Client: What is the target, and where does the binder sit on it?

Consultant: It is a winged helix-turn-helix domain from Bacteroidales, a fold best known for binding DNA. The site combines helix residues (I25, Y40, L41, I43, G44, W45, I47, H48, Y73), strand residues (Y54, D59, I61) and loop residues (M56, T57, T58, T75, Y76, T79). It is largely apolar and aromatic, with one acid, D59. Structures and outcomes here are all computed by a prediction model; no experiment has tested them.

Client: These are the sequences, numbered along each chain.
Target: MDENIIQQWIDKLYTALKRETGMSIQDLKVECGLSDKEIYLIIGWLIHDHKIIYDMTTDRIKIECEEMNLTCYNTYSMT
Starting binder, 81 residues: PPLTKREKKEVLEELEKLLNEFREVLEGYFSKEKAERIIRETRIQVRENIEIMSRQGISKKEIIRRLHTLFNALVGMVLTQ

Consultant: In the starting model, binder helices 2 and 3 do most of the work. R65 forms a salt bridge with target D59, R66 hydrogen-bonds to the backbone of M56 and T57, and M77 lies against G44, I47, H48 and Y76. This is the first working design; each step is compared with the working design of the moment.

Client: The first step combines K34I and Q56L on helix 2 with L74K on helix 3. How does it fare?

Consultant: It is level with the working design, which stays. Residue 34 has no steady target contact either way, and residue 56 only grazes T57. L74 rests on target Y76, while K74 merely brushes M78. Since nothing is lost overall, the Y76 contact from position 74 is probably dispensable.

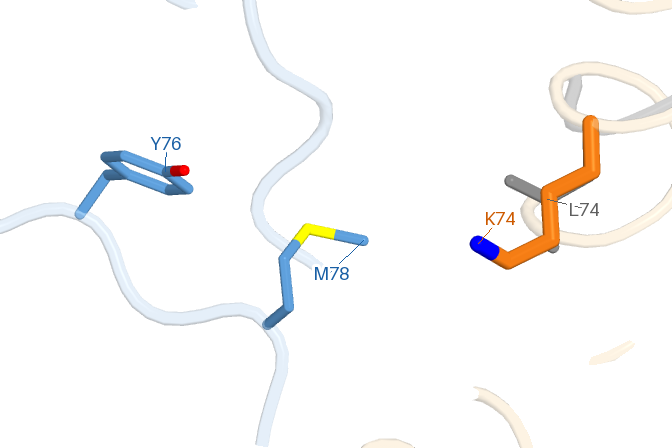
L74K, with the old side chain gray, the new one orange and target residues Y76 and M78 blue. In every panel, a dashed line is a polar contact in that particular model; the text follows the consensus of the predictions, so the two can differ.

Client: Next, T42D on helix 2 comes with R65V and M77I on helix 3.

Consultant: That is a large predicted loss, and the substitutions are dropped. T42 hydrogen-bonds to target Y76, R65 pairs with D59, and M77 covers G44, I47, H48 and Y76. The model cannot place the variant reliably, so its new contacts are unknown. One likely factor is that valine, being uncharged, cannot replace the salt bridge to D59.

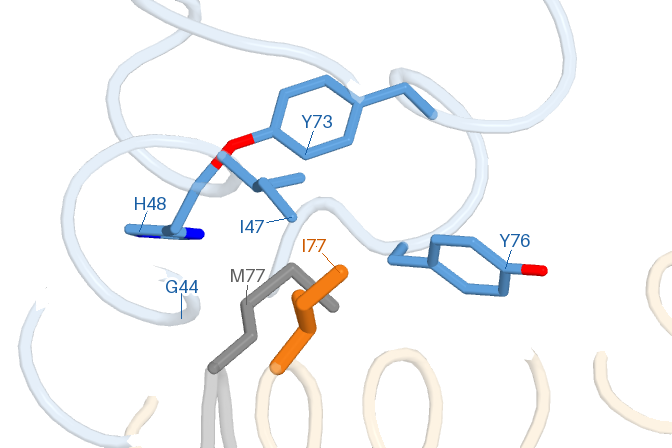
M77I near target residues G44, I47, H48, Y73 and Y76.

Client: What about V46I and Q56E on helix 2 with L67N on helix 3?

Consultant: By the score, there is nothing to choose between this and the working design, which remains. I46 settles against target M56, which V46 only grazes; N67 loosens the contact L67 makes with that same residue. The larger apolar side chain at 46 may offset the polar one at 67. E56, like Q56, just touches T57.

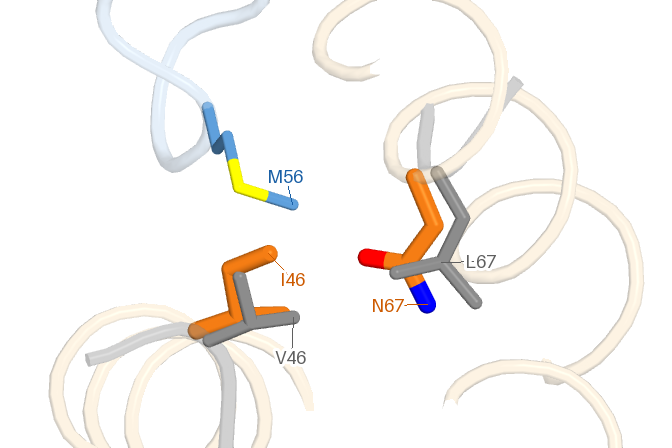
V46I and L67N beside target residue M56.

Client: Then three helix 3 substitutions: R66K, M77L and L79I.

Consultant: The variant is far less likely to bind, by the model, and is not kept. R66 hydrogen-bonds to the backbone of target M56 and T57 and lies along M56 and D59. M77 fills its place by G44, I47, H48 and Y76; L79 makes slight contact with L41. No dependable pose shows what replaces them. Lysine keeps the charge of arginine but has fewer hydrogen-bonding groups, which may contribute.

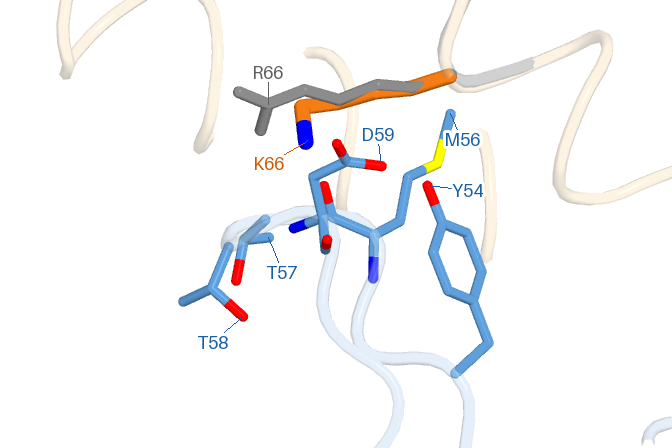
R66K, laid onto the earlier design's pose, near target residues Y54, M56, T57, T58 and D59.

Client: The next step is E41T on helix 2, with L70F and A73G on helix 3.

Consultant: It is inferior by the score, so the working design stands. T41 still meets target T75, and F70 keeps Y54 while adding M56. G73, however, only skims Y40, G44 and I47, where A73 rests firmly on Y40, and unchanged L67 loses M56. Glycine's lack of a side chain probably weakens this patch, though the three changes are not separated.

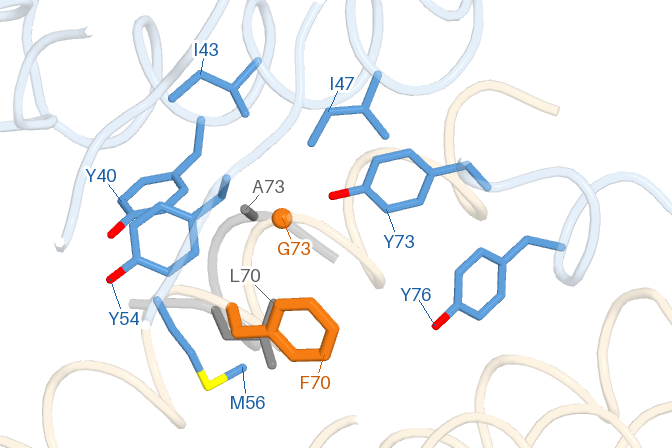
L70F and A73G near target residues Y40, I43, I47, Y54, M56, Y73 and Y76.

Client: Now K34V, Q45I and M53K, all on helix 2.

Consultant: A large predicted loss; none is carried forward. K34 has no steady contact and Q45 just touches target T75, but M53 lies against M56 and T57. The variant's placement is too uncertain to read. A charged lysine is a poor match for M56, a plausible part of the problem.

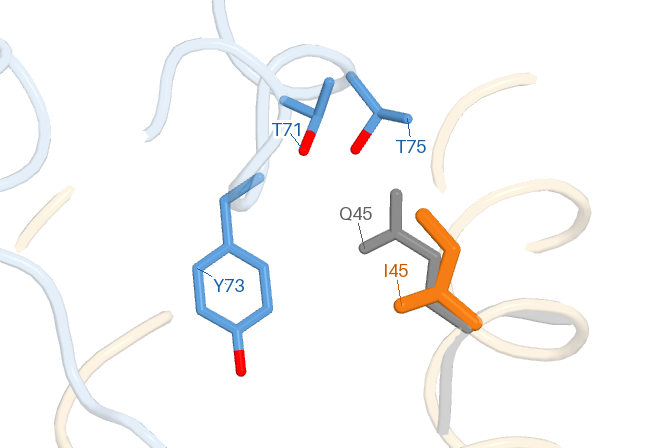
Q45I, laid onto the earlier design's pose, near target residues T71, Y73 and T75.

Client: How do V46Y on helix 2, L67I on helix 3 and Q81T in the end loop do together?

Consultant: Far worse than the working design by the score, so they are set aside. V46 lightly touches target M56, L67 rests on it, and Q81 hydrogen-bonds to H48. The model offers no reliable arrangement for the replacements. Tyrosine is much bulkier than valine and may not fit at 46, where isoleucine is tolerated.

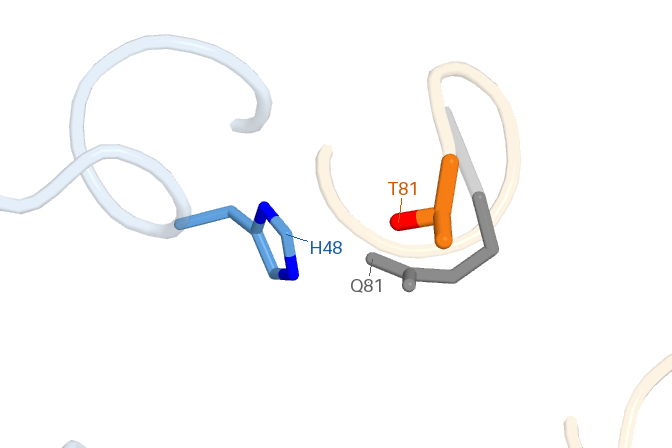
Q81T at target residue H48.

Client: K34L and Q45I on helix 2 now come with I58Y in the loop before helix 3.

Consultant: This set is less likely to bind, by the model, and the working design is unchanged. The contacts hardly explain it: residue 34 still has no steady partner, I45 grazes target Y76 instead of T75, and Y58 touches T57 as lightly as I58 does.

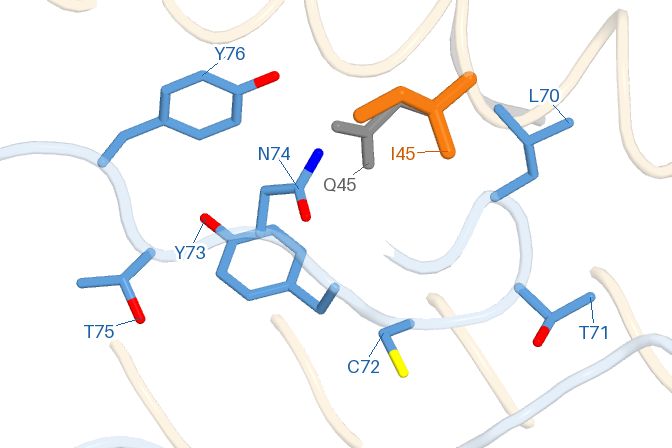
Q45I near target residues L70, T71, C72, Y73, N74, T75 and Y76.

Client: And F22R on helix 1 with E62Y and L70F on helix 3?

Consultant: A plain predicted loss, not kept. F22 leans on target Y76, but R22 finds no steady contact. E62 sits near D59, a like-charge pairing, yet Y62 brings no steady contact and R65 loses its salt bridge with D59. F70 holds Y54 and gains M56. The missing salt bridge may outweigh that gain.

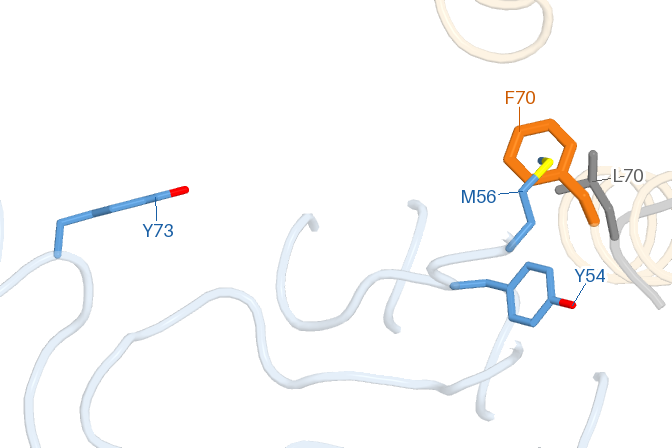
L70F near target residues Y54, M56 and Y73.

Client: The following step joins I38M on helix 2, I58V in the loop and A73D on helix 3.

Consultant: It is far inferior by the score and goes no further. I38 touches target Y76, I58 grazes T57, and A73 rests on Y40. The variant has no trustworthy pose. A negative charge at 73 would face a mostly apolar area, which probably hurts, though the step does not isolate it.

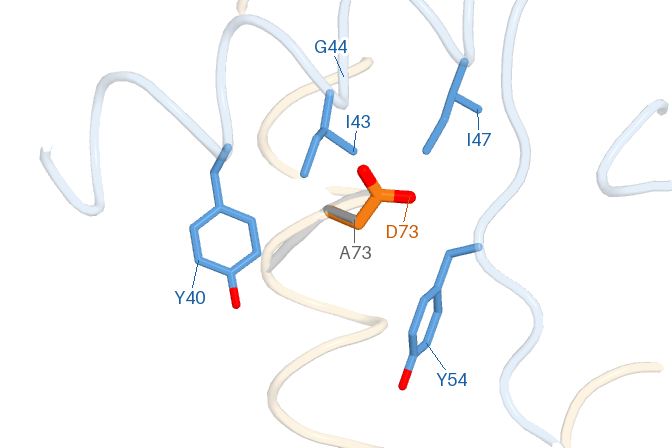
A73D, laid onto the earlier design's pose, near target residues Y40, I43, G44, I47 and Y54.

Client: A73D returns, this time with R37L on helix 2 and T80D on helix 3.

Consultant: Again the variant is much less likely to bind, by the model, and the working design holds. R37 has no steady contact, A73 meets target Y40, and T80 lies against L41 and W45. The new pose is unreliable. Two acids near apolar and aromatic residues are a reasonable suspicion; their separate effects remain unknown.

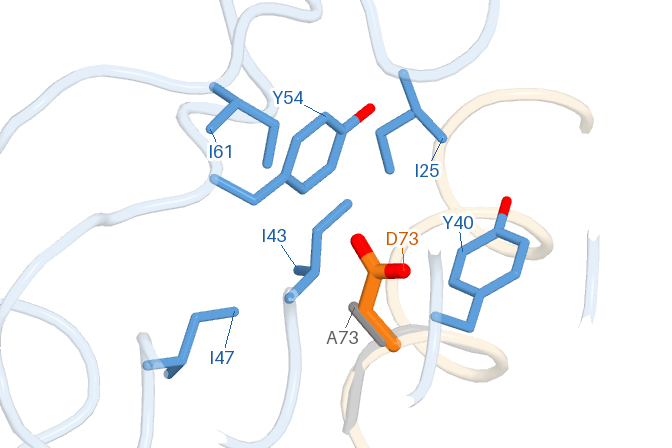
A73D, laid onto the earlier design's pose, near target residues I25, Y40, I43, I47, Y54 and I61.

Client: Next come L12M on helix 1, E27R in the following loop and A73I on helix 3.

Consultant: This is a predicted gain, and all three enter the working design. Residues 12 and 27 have no steady target contact before or after. A73 reaches only Y40, whereas I73 spans I25, Y40, I43 and Y54. I38 also gains M78. The larger apolar side chain probably helps, but the other two cannot be ruled out as contributors.

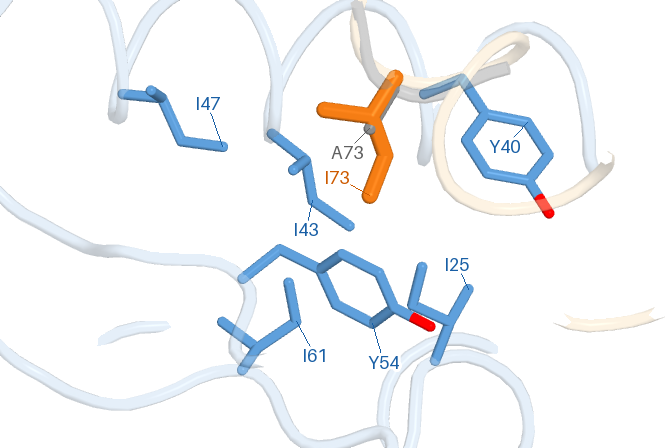
A73I near target residues I25, Y40, I43, I47, Y54 and I61.

Client: On that new working design, what do R37Q and I52E on helix 2 do with L70K on helix 3?

Consultant: They leave the score about where it was, so they are not adopted. Q37 gives up a faint touch on target M78, and I38 loses M78 too. E52 keeps T57; K70 keeps Y54 and adds M56, as V46 and N49 also do. Lysine's long carbon chain may let it stay against Y54 despite its charge.

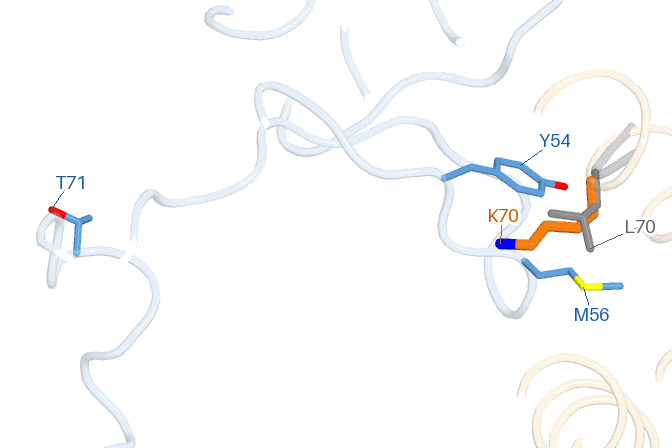
L70K near target residues Y54, M56 and T71.

Client: Then three on helix 3: L67K, L70M and I73L.

Consultant: A large predicted loss, so I73 and its neighbors stay. Locally the contacts look sound: K67 keeps target M56, M70 adds M56 and T75 to Y54, and L73 adds I47 to the four residues I73 meets. But N49, I52 and M53 all lose T57. That shift may matter, though the cause is not isolated.

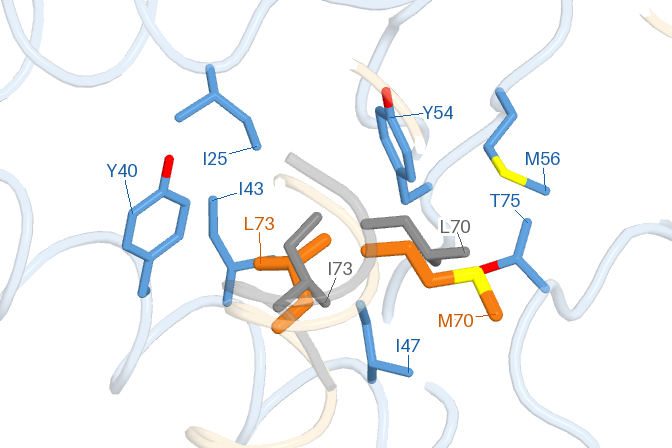
I73L and L70M near target residues I25, Y40, I43, I47, Y54, M56 and T75.

Client: What of R37H, I38V and Q45R, all on helix 2?

Consultant: The score is essentially unmoved, and the working design is retained. H37 loses a faint touch on target M78, while V38 keeps M78 as I38 does. R45 newly rests on Y76, where Q45 has no steady contact. The extra reach of arginine brings a contact but no evident benefit.

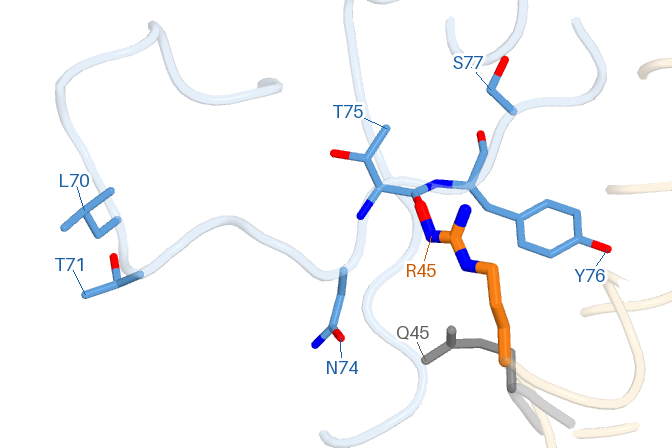
Q45R near target residues L70, T71, N74, T75, Y76 and S77.

Client: Now M53I on helix 2 with E62R and R65E on helix 3.

Consultant: Inferior by the score, and not carried forward. I53 keeps target M56 and T57. R62 finds no steady partner, and E65 replaces the salt bridge with no steady contact. An acid at 65 would be repelled by D59, so this exchange of charges is a likely reason.

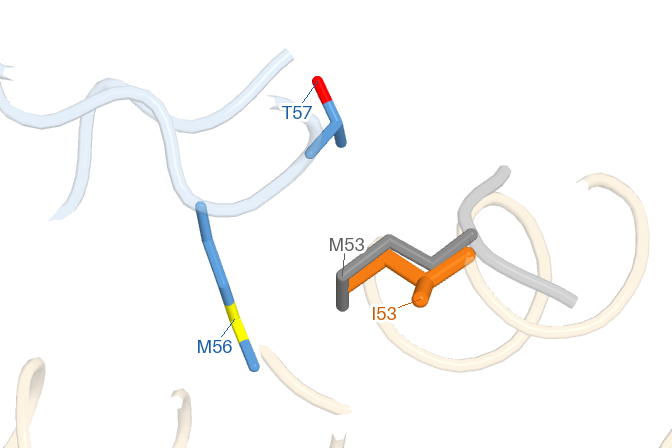
M53I near target residues M56 and T57.

Client: M53Q on helix 2 is next, with E62D and I73N on helix 3.

Consultant: The model finds this far less likely to bind, and the working design persists. M53 covers target M56 and T57, E62 sits near D59, and I73 meets I25, Y40, I43 and Y54. No confident placement exists for the variant. Asparagine is smaller and polar, so it probably suits that last pocket poorly.

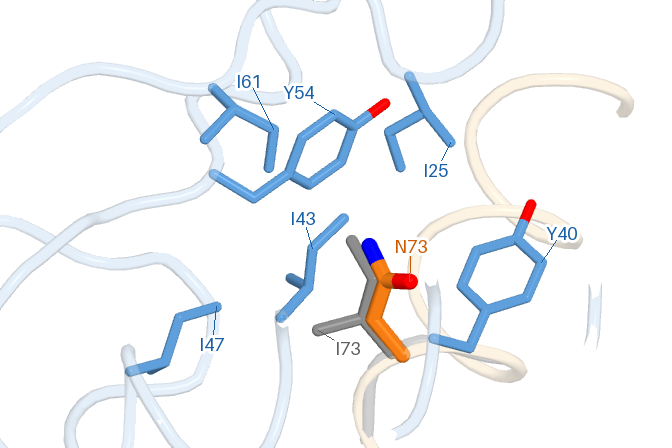
I73N, laid onto the earlier design's pose, near target residues I25, Y40, I43, I47, Y54 and I61.

Client: And F30L in the loop before helix 2, Q56A on helix 2 and N72Y on helix 3?

Consultant: No real change by the score, so the working design stays. L30 gains target M78, A56 drops a slight touch on T57, and Y72 keeps Y40 as N72 does. Elsewhere F22 and I38 gain Y76 and N49 gains M56, while I38 loses M78, I73 loses I25 and M77 loses G44. These shifts may roughly cancel.

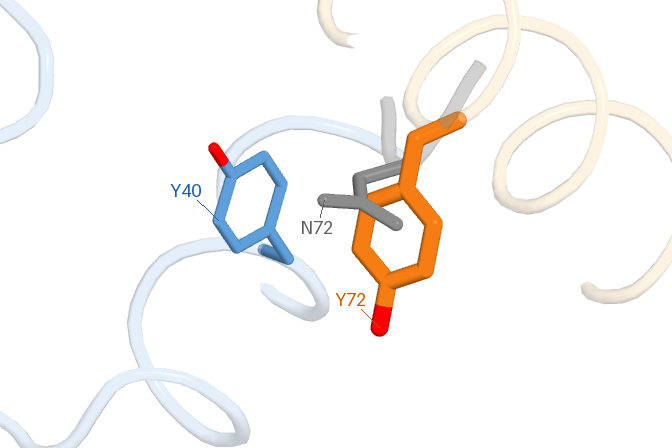
N72Y beside target residue Y40.

Client: Next, P2M in the leading loop, L26A on helix 1 and S54N on helix 2.

Consultant: This is a large predicted gain, and all three join the working design. None of these positions has a steady target contact before or after. Elsewhere K34 gains a hydrogen bond to target H48, and V46 and N49 gain M56, while M77 loses I47. How the substitutions produce this is not explained by the contacts.

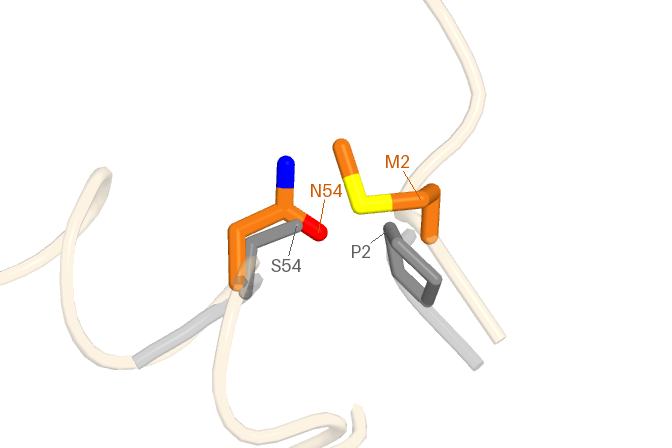
P2M and S54N, with no target residue close enough to be drawn.

Client: Which design is best overall?

Consultant: The one from that step. It carries P2M, L12M, L26A, E27R, S54N and A73I, is far superior to the start by the score, and has a confidently predicted interface.
Final design: PMLTKREKKEVMEELEKLLNEFREVARGYFSKEKAERIIRETRIQVRENIEIMNRQGISKKEIIRRLHTLFNILVGMVLTQ

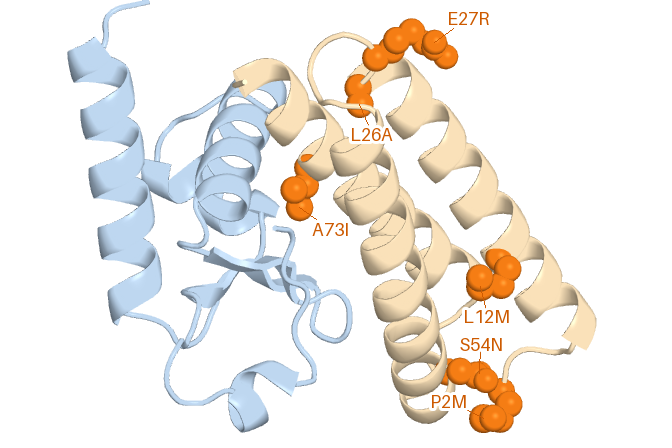
The whole final complex, target pale blue and binder pale orange, with side chains that differ from the start as orange spheres.

Client: What, then, does this target want from a binder?

Consultant: The predictions favor a large apolar side chain at 73, facing I25, Y40, I43 and Y54. Isoleucine is in the set that gains; glycine, aspartate, asparagine and leucine all appear in losing sets, although leucine keeps the contacts. Arginine suits 65, opposite D59, and 66, at the M56 and T57 backbone; every replacement tried there falls in a losing set. Methionine is the safer choice at 53, against M56 and T57, and at 77, near G44 and H48. Threonine looks sensible at 42, by Y76, and at 80, by L41 and W45.

Other positions are more forgiving. Isoleucine at 46, glutamate at 52, lysine at 70 and tyrosine at 72 each sit in sets that hold level. The things to avoid are acids at 73 and 80, loss of the positive charge at 65, and tyrosine at 46. Replacing E62 to relieve its like charge with D59 brings no gain in any set tried. Because substitutions came in threes, these are leanings rather than isolated effects. And the largest predicted gain comes from positions away from the target, so residues outside the interface deserve attention too.